A proline sits in a loop at one side of this binding site, next to strands that expose a phenylalanine, a methionine and a histidine, with acidic residues around the rim. The surface belongs to Excinuclease ABC subunit B from Marivita, possibly a single domain of it, and the design is a 63-residue minibinder.

Target sequence: MRLFSLAFALMVSPMSAAAWEFTPVPICTLFHQGEDMAVMVTYDHSVREYAIHLSREGGWPEDDVFSMRFEGERGLTISTTRHSVDAVDPRTLTVKDRGFGNVLNGLNFNARAVAVLGDLEVPVSLDGAAPAVEEFRACPTDQLVLRTPGIDRSAS

Starting binder: LEEQLRALRRARKRMIRKAPRFRIFLKRLFRRARRRLRRAAGDPNADSEAADAAEDEDDDDDQ

A model of the two together, with the target as the first chain:
Amino acid sequence: MRLFSLAFALMVSPMSAAAWEFTPVPICTLFHQGEDMAVMVTYDHSVREYAIHLSREGGWPEDDVFSMRFEGERGLTISTTRHSVDAVDPRTLTVKDRGFGNVLNGLNFNARAVAVLGDLEVPVSLDGAAPAVEEFRACPTDQLVLRTPGIDRSAS
Amino acid sequence: LEEQLRALRRARKRMIRKAPRFRIFLKRLFRRARRRLRRAAGDPNADSEAADAAEDEDDDDDQ
């Protein structure tokens, strides 16, 4: 009757397939395919613009105010009237801004985010997001060339 | 240049596989990146629509 009973729970594989991921290629990009929506946050250095993109299979209703409600240790709600639905792919809602500090803090320090538009609420788990968010924050004003293996420095 | 273009193609395929709901967005994102990379390298065909179409089609024939 030892501790080994608990080892089973560790099996876990959890959710590696649903992980939040960061890539500096082609631009600074944080992304995740959740169960109910996919999330992508980008920073494009050439125009100094952040964007968050949210895609769900059923699309998005029309309403004047889009909000993200972050739930957890540093919960907050961020609201905007500047959201748009993509003309080519109407499943995707986008908000652009020159600063995303509150959005990144919401993703980094909470357990769940809920996209709210009209009567629709779409949750996404933020489990595992913090490391990827930190990489996104540390993403420099990056050019593709600097992130290609074998270029520049530092392999040491 | 060609090594970097191959890296972009690999990254695009991986991201579309991991976030398929963004397939259309990712194709546009990577097309823009490919054009920027070619332009930075001085490629006279940086804005070629034929090259973009060939790259976009490659997603459907992933082996």

All structures and binding outcomes here are predictions, with no experimental measurements behind them.

At the start, the binder's L8 in helix 1 and L29, F30 and A33 in helix 2 gather around that proline, target P26. From the loop between these helices, F22 lies across the target strands carrying M40 and H53. Each candidate is built from the parent, the best design so far, and compared with it.

The first candidate combines A33→L and L37→Y in helix 2, and predicted binding is unchanged. Leucine keeps the alanine's contact with target P26 and extends to I27, while the tyrosine only grazes P26 from a previously unengaged position. Binder M15, R21 and F22 each lose some packing, which may offset the added contact. The parent stays.

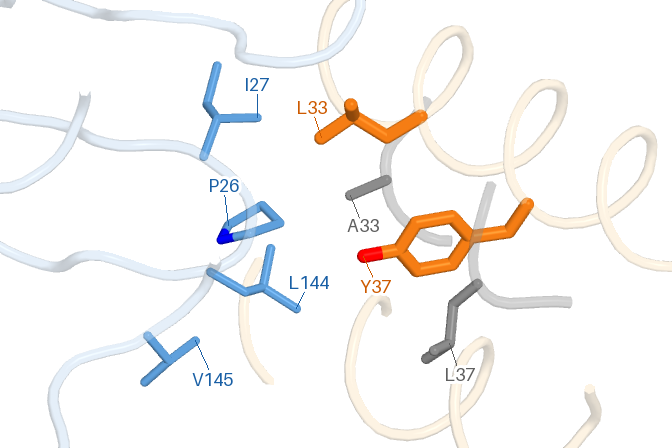
A33→L and L37→Y are shown with target P26, I27, L144 and V145, with old side chains gray, new ones orange and target residues blue. Only one of the repeated predictions is pictured each time, with dashes for its possible hydrogen bonds; the text goes by what most predictions agree on, which may be fewer bonds.

L37→W, tried alone, is predicted to be neutral. Neither leucine nor tryptophan holds a lasting contact with the target, so the larger ring appears to add nothing to the interface, and it is not kept.

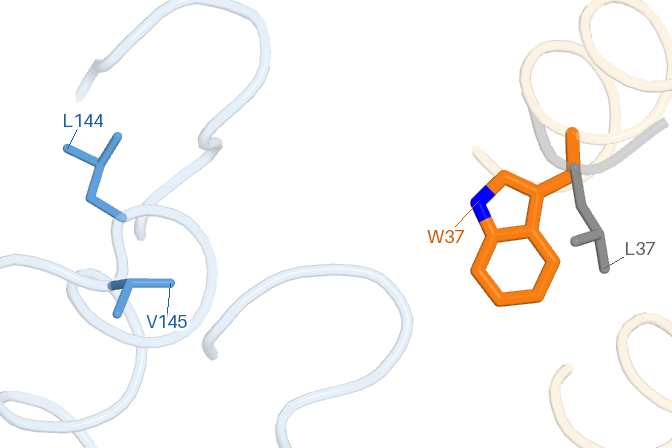
L37→W is shown with target L144 and V145.

I24→P, near the start of helix 2, also ranks level with the parent and is set aside. Proline rests against target D89, as isoleucine does. A helix often tolerates proline in its first turn, where the backbone NH is not needed for helical hydrogen bonding.

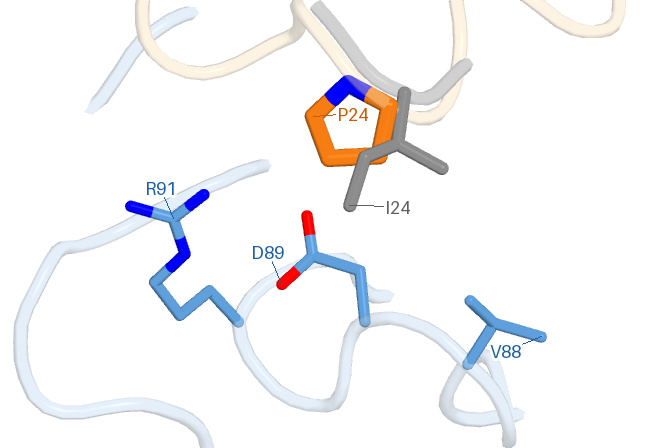
I24→P is shown with target V88, D89 and R91.

R21→L, in the binder's loop, brings a predicted gain. The arginine's salt bridge to target E57 disappears, but leucine preserves the backbone hydrogen bond to S55 and the packing against S55 and R56, and adds packing against A38 and E57. A snug nonpolar fit may be worth more here than an exposed charge pair. This candidate becomes the parent.

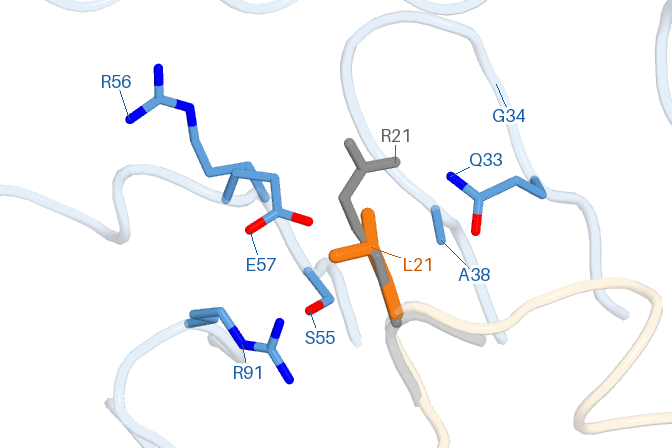
R21→L is shown with target A38, S55, R56 and E57.

With F25→L in helix 2, predicted binding is improved. Phenylalanine touches target M40 and H53, whereas leucine keeps only H53 in this model. Binder L29 also eases away from target P26 and I27, while binder F30 reaches target V25. These contacts do not readily explain the gain, though a smaller side chain may let the helix settle more comfortably. L25 is carried forward.

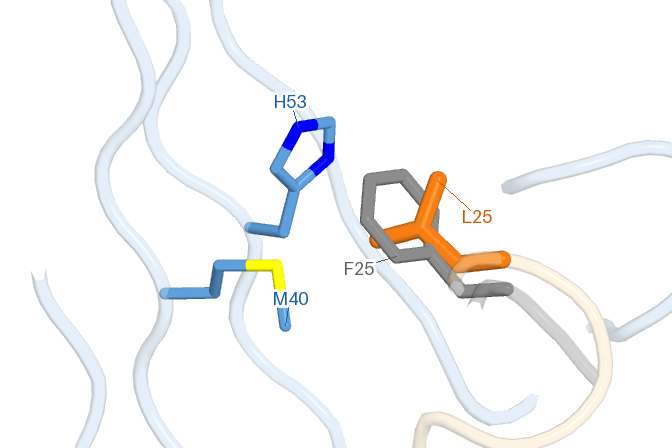
F25→L is shown with target M40 and H53.

Pairing R14→D in helix 1 with I24→T in helix 2 leaves predicted binding about where it was. Aspartate gives up the arginine's salt bridge to target E21, and threonine meets target V88 and D89 as isoleucine does. That bridge seems dispensable, perhaps because binder K18 also pairs with E21. Neither replacement is kept.

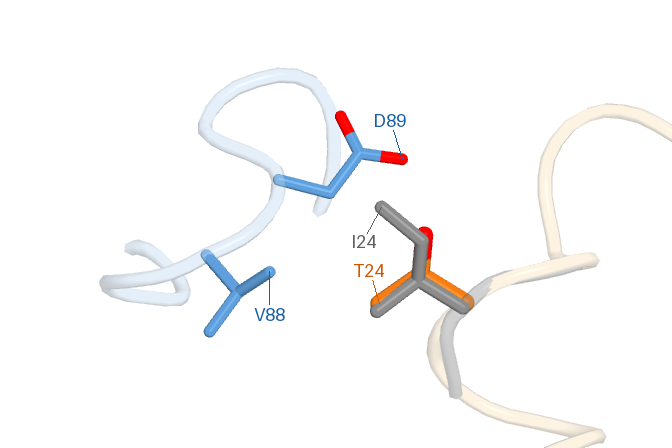
I24→T is shown with target V88 and D89.

A candidate with L25→F and L29→M, both in helix 2, ranks worse and is dropped. Phenylalanine regains target M40, and methionine lies against target P26 and I27, which the leucine only brushes. Meanwhile, binder L21 loses target R91. The result agrees with the earlier preference for leucine at 25, although methionine's share cannot be separated. Closer packing at the replaced positions does not guarantee a better design.

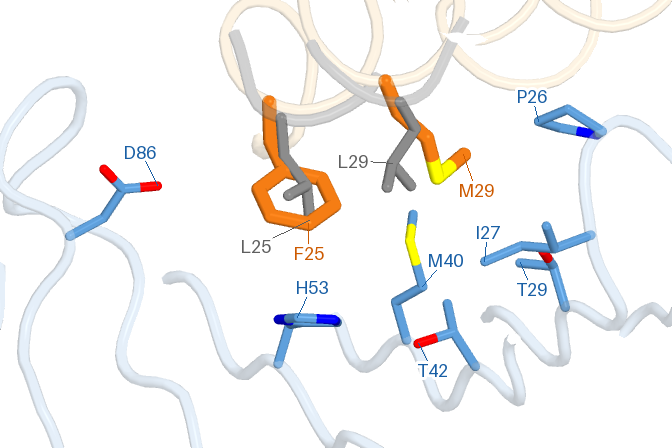
L25→F and L29→M are shown with target P26, I27, M40 and H53.

Making L26→F, R28→P, L29→F and F30→W together in helix 2 gives a large predicted loss. F26 spreads from target M40 to P26, T29 and T42, F29 presses on target P26 and I27, and W30 keeps the old ring's partners. Proline removes the salt bridge to target D86, and the whole binder shifts on the site. A proline within the helix and crowding by the rings are both plausible causes. The parent is retained.

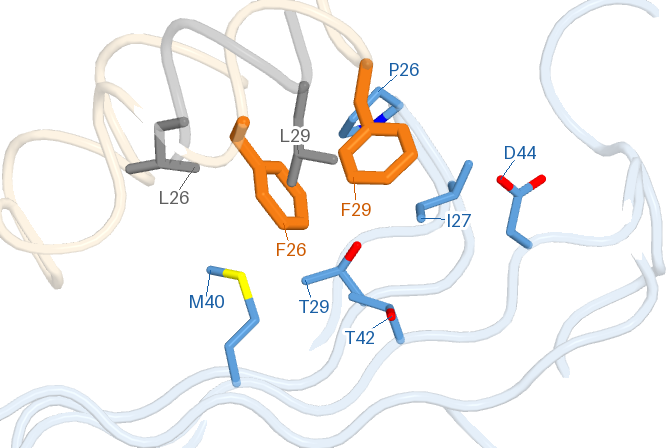
L26→F and L29→F are shown with target P26, I27, T29, M40 and T42.

The combination of A7→E in helix 1, A19→M in the loop, and F30→V and A33→Q in helix 2 is predicted to be beneficial. Where alanine hardly reaches the target, M19 lies against its F31, Q33 and A38. The binder's new Q33 keeps the contact with target P26, adds I27 and donates a hydrogen bond to the P26 backbone. V30 retains target P26 but releases V25, E7 makes only glancing contact, and binder R32 gains a salt bridge to target D44. The filled space at 19 and the hydrogen bond are likely contributors, but neither is tested alone. All four replacements enter the parent.

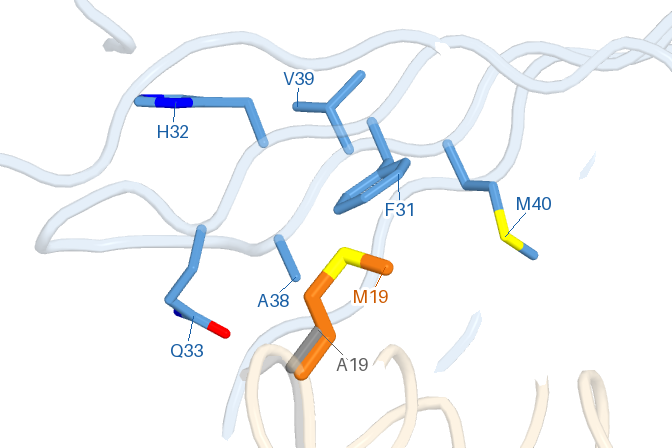
A19→M is shown with target F31, Q33 and A38.

E57→A, in the binder's helix 3, is predicted to be neutral and is not adopted. This fits a position that has no stable target contact with either side chain.

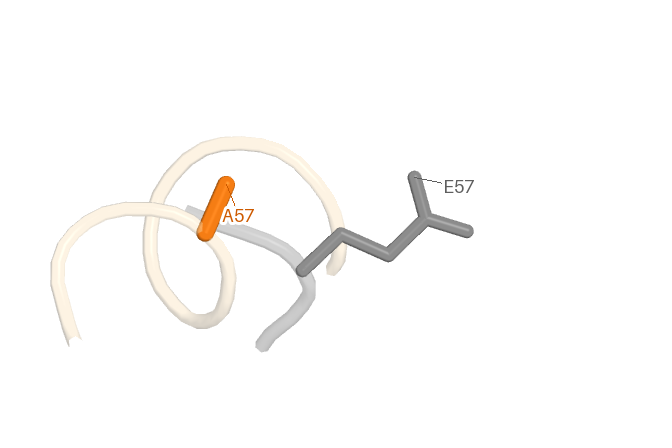
Binder E57→A is shown, with no target residue near enough to draw.

Predicted binding is reduced by M15→L in helix 1, M19→Y and L21→P in the loop, and A40→E in helix 2. L15 keeps target T23 and F31. Y19 holds target F31 and hydrogen-bonds to E21, but leaves Q33 and A38. P21 touches only target A38, abandoning S55, R56, E57 and R91, and E40 loses the alanine's contact with target I151. Binder K18, F22 and I24 also shed packing. A less well seated loop could explain the loss, despite new contacts from F22 and L26 to target F31. The parent stands.

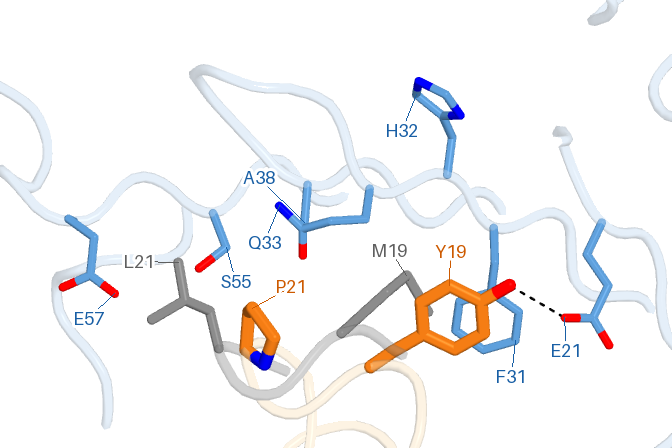
L21→P and M19→Y are shown with target E21, F31, Q33, A38 and S55.

L1→N at the binder's tip, with R28→Y, R36→L and L37→M in helix 2, ranks far worse and is discarded. This candidate cannot be placed reliably on the target, so its new contacts are unknown. In the parent, L1 and L37 only skim the surface, while R28 and R36 pair with target D86 and D44. Removing both positive charges is a reasonable suspect, though unproven.

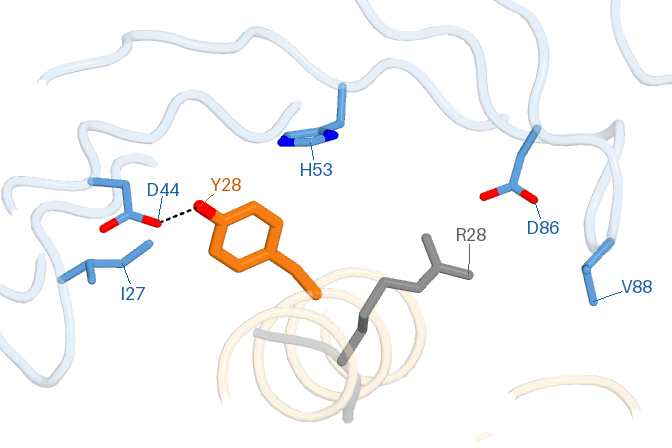
R28→Y is shown with target D44, H53, D86 and V88.

E7→L in helix 1 and A40→V in helix 2 produce no clear predicted change. Position 7 remains at the fringe of target V25, and valine loses the alanine's contact with target I151. Both positions look peripheral, and the parent keeps its residues.

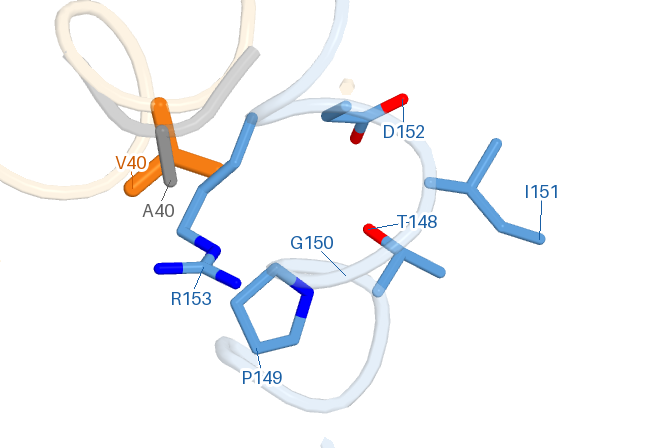
A40→V is shown with target T148 through R153, including I151.

A candidate carrying M19→A, L21→K, Q33→A and E57→D shows a predicted loss. The alanines undo the loop's packing against target F31, Q33 and A38 and helix 2's hydrogen bond to target P26. K21 forms a salt bridge to target E57 and a backbone hydrogen bond to R91, while binder D57 stays clear of the interface. The new polar contacts apparently fail to compensate, consistent with leucine outranking arginine at 21. None of these replacements is carried forward.

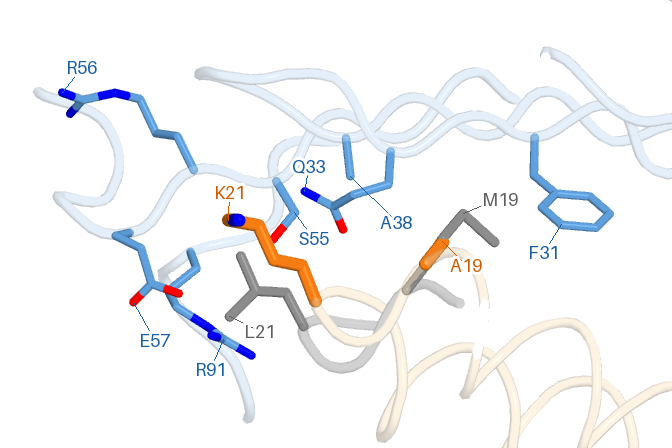
L21→K and M19→A are shown with target F31, Q33, A38, E57 and R91.

After L25→V in helix 2, predicted binding is unchanged. Leucine contacts both target M40 and H53 in the current parent, and valine keeps these while adding T92. Either aliphatic side chain seems to suit the position, and leucine stays.

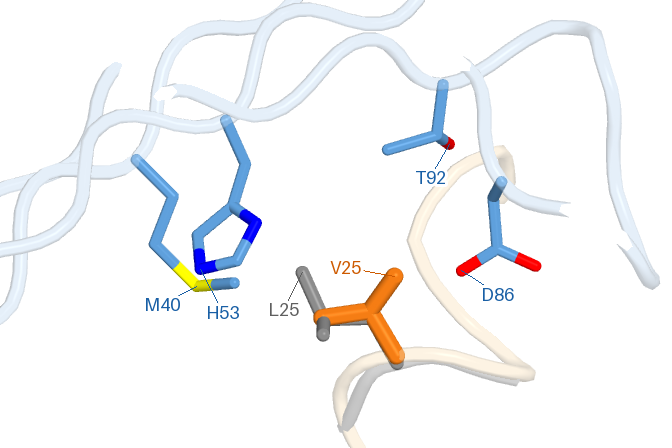
L25→V is shown with target M40, H53 and T92.

D56→E with D58→A, in helix 3, ranks better and becomes the parent. Neither position engages the target before or after, so the contacts do not explain this predicted gain. Glutamate and alanine both favor helices more than aspartate does, which might help indirectly.

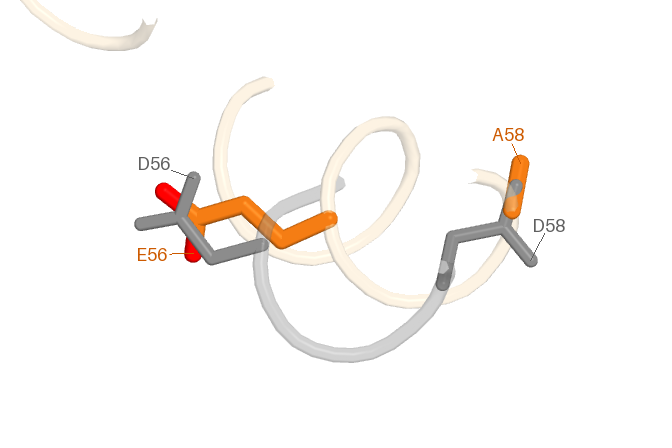
D56→E and D58→A are shown, with no target residue near enough to draw.

That candidate is the best overall, ranking far better than the start, with a confidently predicted interface. It carries A7→E, A19→M, R21→L, F25→L, F30→V, A33→Q, D56→E and D58→A.

Final binder: LEEQLRELRRARKRMIRKMPLFRILLKRLVRRQRRRLRRAAGDPNADSEAADAAEEEADDDDQ

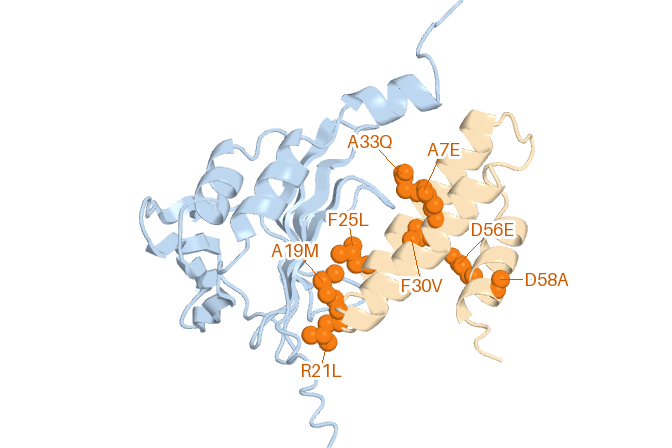
The final complex is shown with the target pale blue, the binder pale orange and side chains that differ from the start as orange spheres.

Against this target, the predictions favor a nonpolar binder loop laid over the strands. M19 covers target F31 and A38, L21 lies along target S55 to E57, and F22, never replaced here, spans target M40 and H53. Binder M15 and L26 extend this patch, and at position 25 leucine is preferred to phenylalanine, with valine doing about as well as leucine. Around target P26, the favored design places modest hydrophobic side chains at 8, 29 and 30, plus a glutamine at 33 that reaches the backbone. At the acidic rim it keeps R28 and R36 opposite target D86 and D44, whereas binder R14 appears less important and position 24 is tolerant.

The predictions argue against a positive charge at 21 and phenylalanine at 25. With less certainty, because the replacements come in groups, they also disfavor proline at 21 or 28, a cluster of larger aromatics on helix 2, and the removal of R28 and R36 together. Extra bulk at 37 or 40 brings no predicted benefit.